# Side-chain substitutions in a nanobody against the beta-barrel protein YwiB

The target is the beta-barrel protein YwiB, with the sequence: MPDKRSVTVSFQSWQQEGAQQSILSGELYKLRSGWTLIYREPPDENGIETINTLFVHENEIRLRRRGTIFLEQSFREGATLPGKMETPYGSHDVEALTSLLEIELSDSGGVIEWKYDLLMQDQEVGSFHVRLDIQEEQAG

The starting nanobody, numbered sequentially rather than by an antibody scheme, is: QLQLVESGGGLVQAGGSLRLSCTASGSAIAMGWFRQGPGKEREFVAGINLIDGSTYYVDSVKGRFTISRDNAKNTLYLQMNSLKSEDTAVYYCDAVAAKFNIKEYWGKGTRVTVSS

The two are predicted to dock like this:
């Protein structure tokens, strides 16, 4: 199994209407050619958790988000990449046009930051700016 | 935060009709209706993909309920015809929108009572 570390993930997201910040627990796995980050959002008002798995490579990340919404989407700076979204109302093909992707990771954590527009059938359905600050948890 | 405001609920006799409305404070990618009857779990009723117009219905309402939209007003409608006592429930508007994350939002509900 890959080397595993418990981490704290500071999640920040910005949109035109303001910002959101959360402190989440997660796990960081070091792989031969990248990283895998798993982090959990607390249950919503219906008791459903969202689990995020982020596959990190040199110049590309792939996000798998599982909860009441499923999303699997890759991001590469300057590219439009396909993805898939499942909602209670069906499966939808999506695309992400990524304008920024910065990855600064080491064995003890780091920062992943990206900006993208999400498209469905060539229509922009959202613009996102996300930053994860990842810090290894210290043993008490 | 996306806000959803339902209206159009009320008391109606069996065989009658009602039209529910749900107005969203912003754009959504999908919207729909769930309902919760007395002593029951919340159940899906009808939904629409707001990008391509595809619609979905639970079997018990097919042919009786019609979902539609007015994109200019960010408003979703549910036309409920041939109402039955088992349609008695609180009807909740639901939406999937891209605000900070892609997530689901719920309205506070509107009560529909079908009398015999």
């Amino acid at each position: 199994m890959p080397d595993k570390r418990s981490v704290t993930v500071s999640f920040q997201s910005w949109q035109q209407e303001g910002a959101q910040q959360s402190i989440l627990s997660g796990e960081l796995y070091k792989l031969r050619s990248g990283w895998t980050l798993i982090y959990r959002e607390p249950p919503d008002e219906n008791g459903i958790e969202t689990i995020n798995t982020l596959f990190v490579h040199e110049n590309e990340i792939r996000l798998r988000r599982r909860g009441t919404i499923f999303l699997e989407q890759s991001f590469r700076e300057g590219a439009t990449l396909p993805g898939k979204m499942e909602t209670p109302y069906g499966s939808h093909d999506v695309e992400a046009l990524t304008s920024l992707l910065e990855i600064e990771l080491s064995d003890s954590g780091g920062v992943i930051e990206w900006k993208y527009d999400l498209l469905m059938q060539d229509q922009e359905v959202g613009s996102f700016h996300v930053r994860l600050d990842i810090q290894e948890e210290q043993a008490g | 935060q996306l806000q959803l405001v339902e209206s159009g609920g009320g008391l109606v006799q069996a065989g009658g009709s009602l039209r529910l409305s749900c107005t969203a404070s912003g754009s959504a990618i999908a919207m729909g209706w769930f309902r919760q009857g007395p002593g029951k779990e919340r159940e899906f009723v009808a939904g629409i993909n707001l990008i391509d117009g595809s619609t979905y219905y639970v079997d018990s309402v097919k042919g009786r309920f019609t979902i539609s939209r007015d994109n200019a007003k960010n408003t979703l409608y549910l036309q409920m015809n041939s109402l039955k006592s088992e349609d008695t429930a609180v009807y909740y508007c639901d939406a999937v929108a891209a605000k900070f994350n892609i997530k689901e939002y719920w309205g506070k509900g509107t009560r529909v009572t079908v009398s015999s």

All structures and binding effects here are computed rather than measured, and may be mistaken.

(1) The variant with tyrosine in place of Phe100 is predicted to bind about as well as the starting design, which serves as the first baseline. Either ring lies against the target's Ser13, Trp14, Gln15, Gly18, Ala19 and Gln20, although tyrosine keeps only one of two backbone hydrogen bonds, holding Ser13 and releasing Gln15. The added hydroxyl appears to offer nothing, and Phe100 stays.

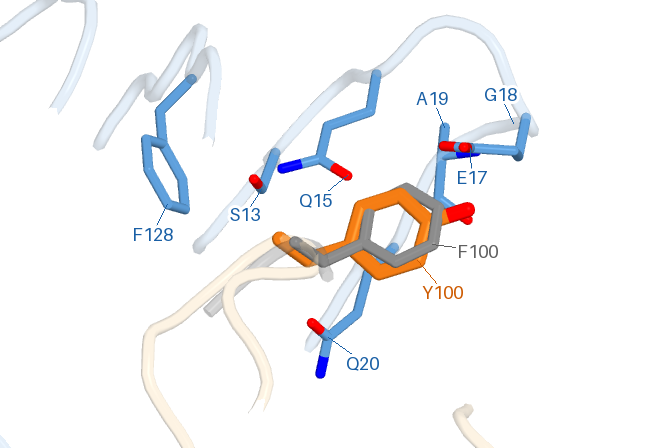
Tyrosine in place of Phe100, with the old side chain gray, the new one orange and target residues, including Ser13, Gln15 and Gln20, blue. Each close-up shows one of several predicted models, with close polar atoms joined by dashes; the text goes by what most predictions agree on, which may be fewer bonds.

(2) For glutamine in place of Gly32, the predicted verdict is weaker binding. The glycine backbone forms a hydrogen bond to the target's Tyr89, a loop residue surrounded by several binder side chains. Glutamine touches that tyrosine but loses the bond, while the binder's Asp94 and Val96 lose their own contacts with it. A side chain here seems to unseat the ring, and glycine is retained.

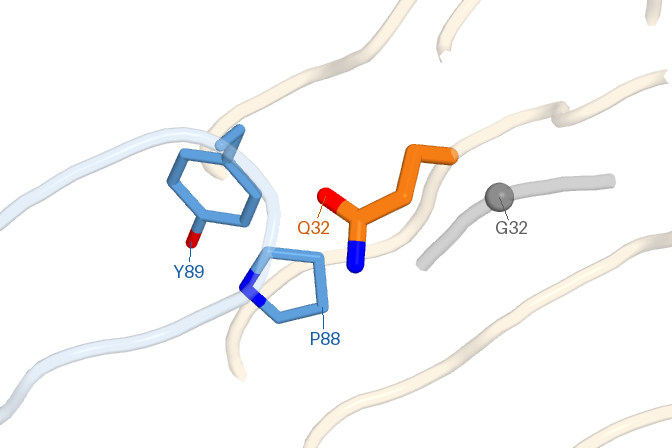
Glutamine in place of Gly32, beside the target's Pro88 and Tyr89.

(3) Leucine in place of Phe100 is estimated to leave binding essentially unchanged. It keeps the backbone hydrogen bonds to the target's Ser13 and Gln15 but no longer rests against Ser13 or Gly18, and the binder's Lys99 gains a backbone bond to Gln15. An aromatic ring therefore seems dispensable on these strands. The baseline stands.

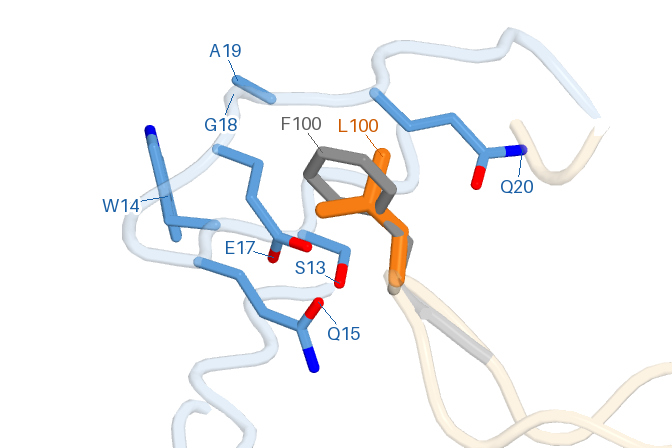
Leucine in place of Phe100, with the target's Ser13, Trp14, Gln15 and Gln20.

(4) According to the prediction, the variant with aspartate in place of Asn49 and glutamine in place of Asp52 binds much like the baseline. Position 49 loses its hydrogen bond and most of its contact with the target's His92, while the longer Gln52 reaches the target's Gln121. The binder's Phe100 also loses its backbone bond to target Gln15. These effects may be small or may cancel, and neither substitution is kept.

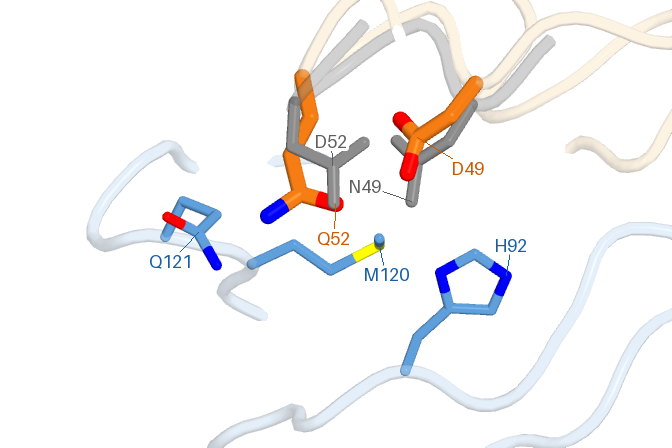
Aspartate in place of Asn49 and glutamine in place of Asp52, near the target's His92, Met120 and Gln121.

(5) The variant with tryptophan in place of Met31 and tyrosine in place of Lys99 is expected to bind about equally well. Position 31 only grazes the target's Tyr89 with either side chain. Tyr99 gives up the lysine's salt bridge to the target's Glu17 for a faint contact with Gln15, which suggests that this charge pair is not essential. The baseline is unchanged.

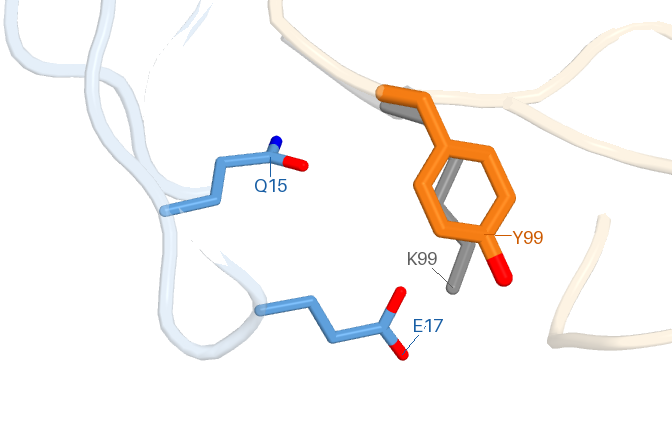
Tyrosine in place of Lys99, with the target's Gln15 and Glu17.

(6) Asparagine in place of Asp52 is computed to be neutral for binding. The aspartate scarcely reaches the target's Gln121, whereas the uncharged amide lies against it and forms a hydrogen bond. A bond to a polar loop residue may do little more than replace bonds to water. Asp52 remains.

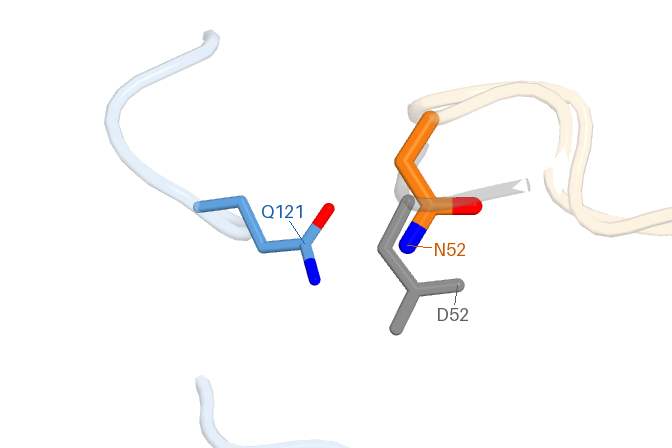
Asparagine in place of Asp52, next to the target's Gln121.

(7) Tyrosine in place of Gly32, together with lysine in place of Phe100, is estimated to diminish binding greatly. No reliable arrangement of the complex emerges, so the new contacts cannot be read. Crowding at the target's Tyr89 is plausible given variant 2, but a charge on the target strands around Trp14 could also contribute. Both substitutions are dropped.

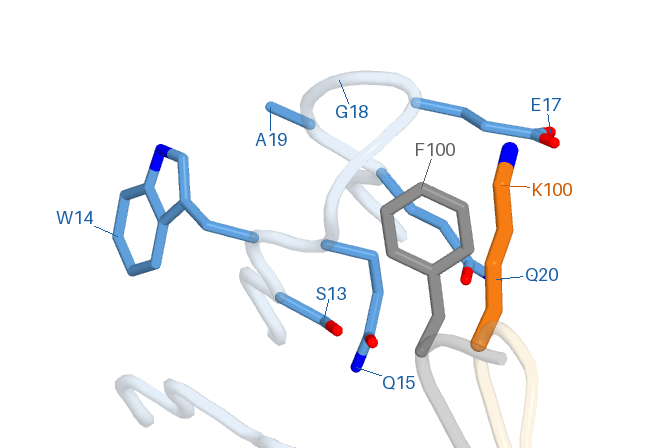
Lysine in place of Phe100, with the target's Trp14, Gln15, Glu17 and Gln20.

(8) By the prediction, histidine in place of Glu104 makes no appreciable difference to binding. The ring settles against the target's Thr68, Ile69 and Pro88, where glutamate only brushes Thr68 and Pro88. The binder's Asp94, however, loses its packing against target Tyr89, perhaps offsetting the gain. Glu104 is kept.

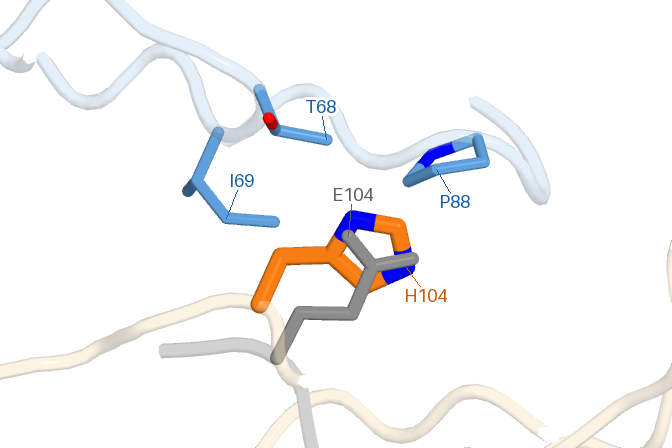
Histidine in place of Glu104, beside the target's Thr68, Ile69 and Pro88.

(9) The variant with methionine in place of Ala98 is predicted to bind about as well as the baseline. Methionine extends the contact from the target's Phe128 to its hydrophobic neighbours Met85, Leu118 and Val125. The backbone bond to target Gln15 disappears, and the binder's Ile102 loses contact with Leu118. The two binder side chains may be competing for one patch, and alanine stays.

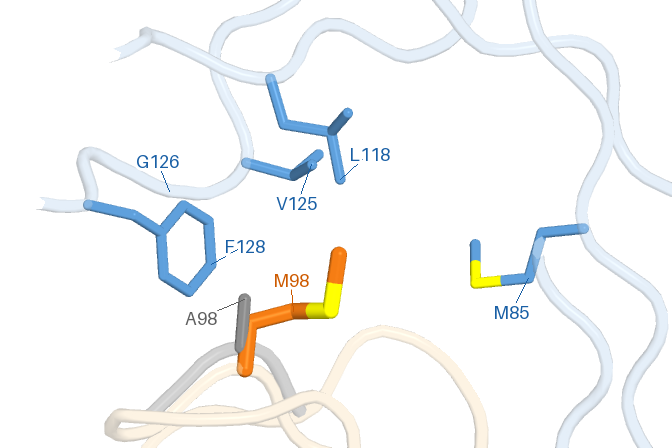
Methionine in place of Ala98, with the target's Met85, Leu118, Val125 and Phe128.

(10) Valine in place of Gly32 is computed to be strongly destabilizing for binding. The nanobody cannot be placed on the target with any certainty. Because this substitution stands alone, it shows that changing position 32 suffices for a large predicted loss, probably because the branched side chain takes space needed by the target's Tyr89. The baseline keeps glycine.

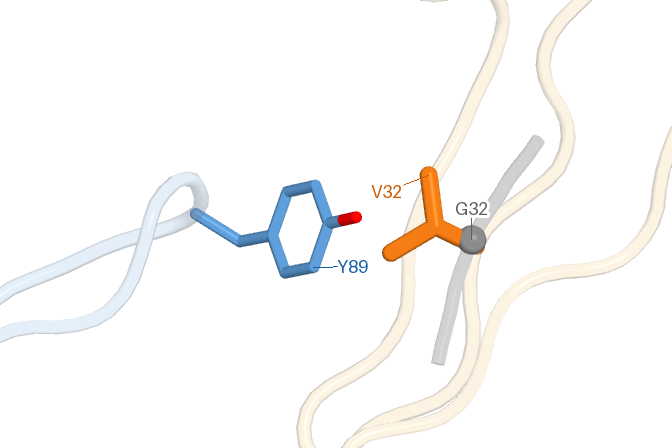
Valine in place of Gly32, with the target's Tyr89.

(11) Leucine in place of Ile29 with glutamine in place of Asn101 is estimated to have little effect on binding. Leucine retains contact with the target's Val125 but loses Met85 and Met120. Glutamine keeps the asparagine's contact with target Arg65, reaches Phe11 and forms hydrogen bonds to Glu41 and Arg65. A polar gain may balance a hydrophobic loss, but neither substitution is tested alone, and neither is carried forward.

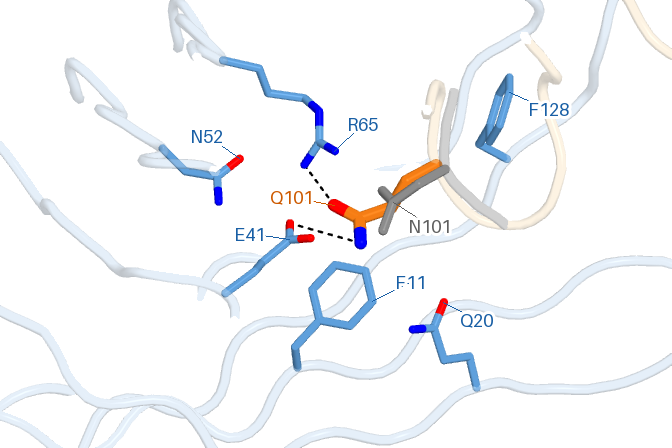
Glutamine in place of Asn101, near the target's Phe11, Glu41 and Arg65.

(12) According to the prediction, the variant with leucine in place of Met31 and glutamine in place of Ala98 binds far worse than the baseline. The modelled complex is too uncertain for contacts to explain why. Bulk alone is an unlikely cause, since tryptophan at 31 and methionine at 98 are tolerated in other variants. A polar amide may suit the surface around the target's Phe128 poorly, or Leu31 may disturb the nanobody itself. The pair is set aside.

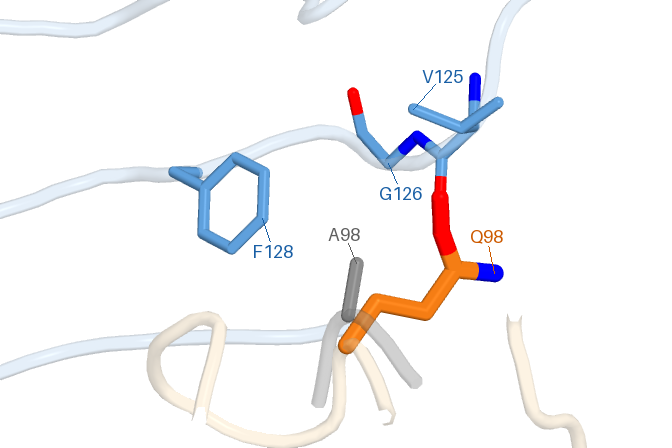
Glutamine in place of Ala98, with the target's Val125, Gly126 and Phe128.

(13) The variant with tyrosine in place of Lys103 is predicted to bind better. Lysine makes only a glancing contact with the target's Ile69, whereas tyrosine lies against target Gln20 and forms a hydrogen bond with it. A flat ring with a polar tip suits an amide partner, and this apparently outweighs the loss of backbone bonds from the binder's Ala98 and Phe100 to target Gln15. Tyr103 enters the baseline.

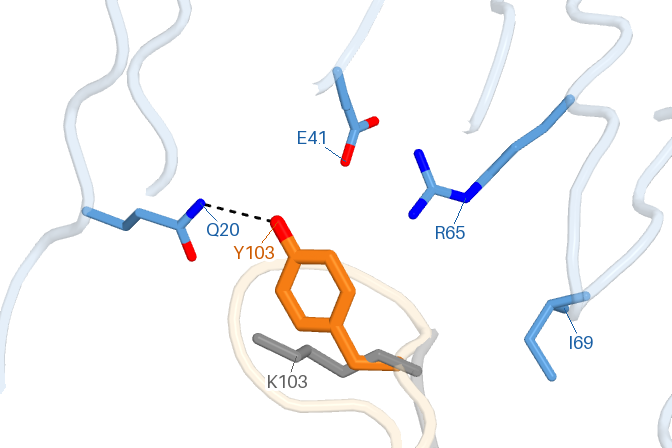
Tyrosine in place of Lys103, with the target's Gln20, Glu41, Arg65 and Ile69.

(14) For leucine in place of Ile102, the computed verdict is weaker binding. Leucine preserves the backbone bond to the target's Arg65 and the contacts with Ile69, Met85 and Leu118, and it adds Leu71 and Phe128. The binder's Ala98 even regains its bond to target Gln15, but its Val96 parts from target Tyr89. That loss may matter more than the additions, although the contacts do not settle the question. Ile102 stays.

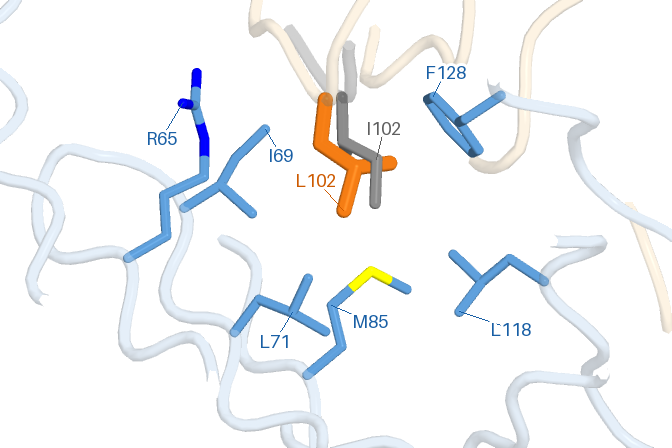
Leucine in place of Ile102, among the target's Ile69, Leu71, Met85, Leu118 and Phe128.

(15) Leucine in place of Gly32 is estimated to diminish binding sharply. It touches the target's Pro88 and Tyr89, but the backbone bond to Tyr89 is gone. The binder's Asp94 loses both its bond and its packing with that ring, and its Val96 loses target Thr87. A new bond from binder Glu104 to target Thr68 evidently does not compensate. The pattern resembles that of variant 2, and glycine is again retained.

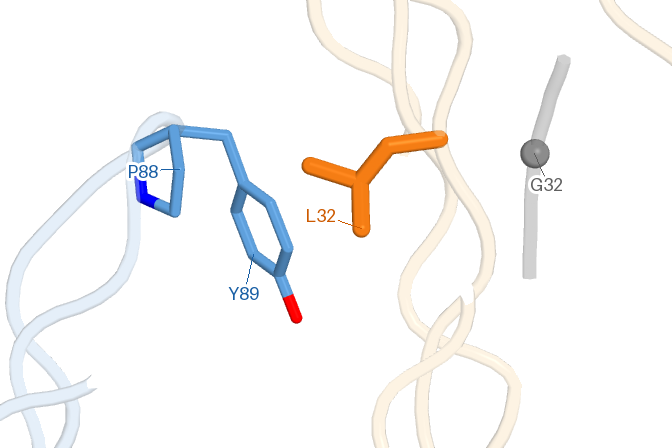
Leucine in place of Gly32, beside the target's Pro88 and Tyr89.

(16) By the prediction, the variant with arginine in place of Tyr56 and threonine in place of Ala98 binds better than the baseline. Arginine turns a marginal contact with the target's Tyr89 into close packing and a hydrogen bond to its backbone. Threonine keeps contact with target Phe128, restores the backbone bond to Gln15 and offers its hydroxyl to the backbone of Val125. Elsewhere, the binder's Lys99, Ile102 and Glu104 gain contacts with the target's Glu17, Leu71 and Thr68, respectively. The credit cannot be divided, and both substitutions join the baseline.

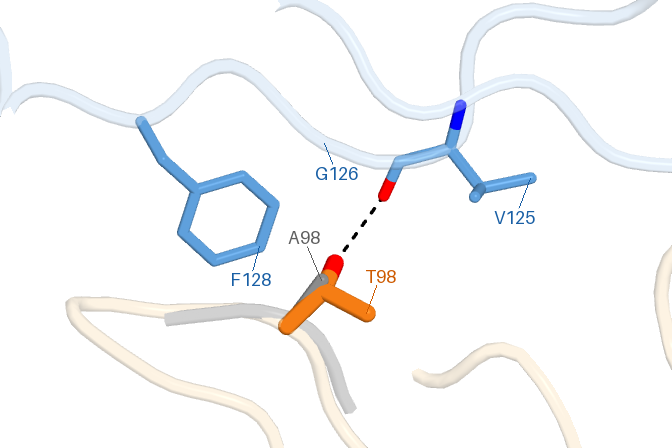
Threonine in place of Ala98, with the target's Val125, Gly126 and Phe128.

(17) The variant with asparagine in place of Ala30 is expected to bind better. Like alanine, asparagine rests against the target's Tyr89, but its amide also forms hydrogen bonds to Thr87 and His92 on either side of that loop. These bonds appear to outweigh two losses in the binder: Phe34 leaves target Pro88 and Tyr89, and Arg56 gives up its bond to the Tyr89 backbone. Asn30 is carried forward.

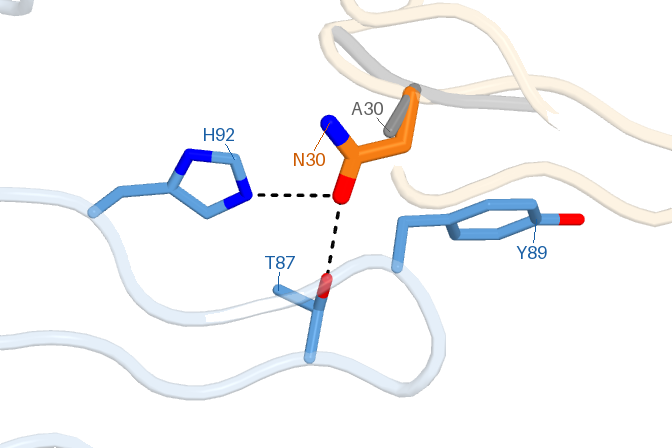
Asparagine in place of Ala30, with the target's Thr87, Tyr89 and His92.

The best design overall is variant 17, which differs from the start by Asn30, Arg56, Thr98 and Tyr103. It is predicted to bind far better than the starting nanobody, with a confidently modelled interface.

Its sequence is: QLQLVESGGGLVQAGGSLRLSCTASGSAINMGWFRQGPGKEREFVAGINLIDGSTRYVDSVKGRFTISRDNAKNTLYLQMNSLKSEDTAVYYCDAVATKFNIYEYWGKGTRVTVSS

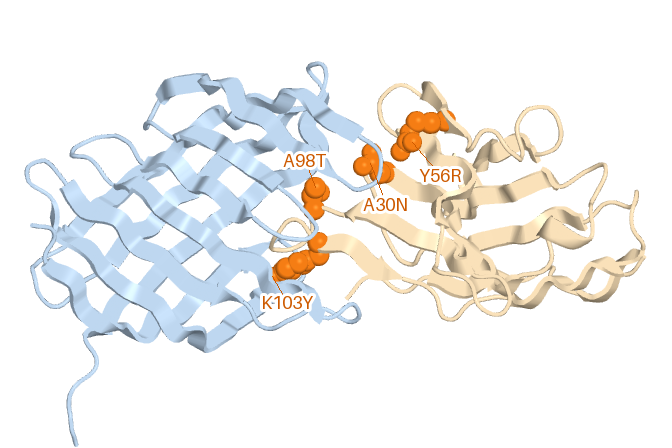
The whole final complex, with the target pale blue, the binder pale orange and the side chains that differ from the start as orange spheres.

The predictions favor, above all, a binder that makes room for the target's Tyr89. In the binder, Gly32 and Asp94 form hydrogen bonds to it, while Asn30, Phe44 and Val96 pack around it. Position 32 is best left without a side chain, since every variant that adds one ranks lower. At position 30, a short amide that reaches the target's Thr87 and His92 is preferred to alanine.

The target's hydrophobic strand surface, including Met85, Met120 and Val125, is met by the binder's Ile29, Ile51 and Ile102, and at 102 even leucine is disfavored. Threonine at 98 and arginine at 56, both bonding to the target's backbone, are favored as a pair, whereas glutamine at 98 with leucine at 31 is a combination to avoid. Along the target's Ser13 to Gln20, binder position 100 accepts phenylalanine, tyrosine or leucine, and position 103 favors tyrosine over lysine. Added contacts at binder positions 52 and 104 bring no predicted gain, and no variant that weakens the hold of Asp94 or Val96 on the target's Tyr89 improves on its baseline.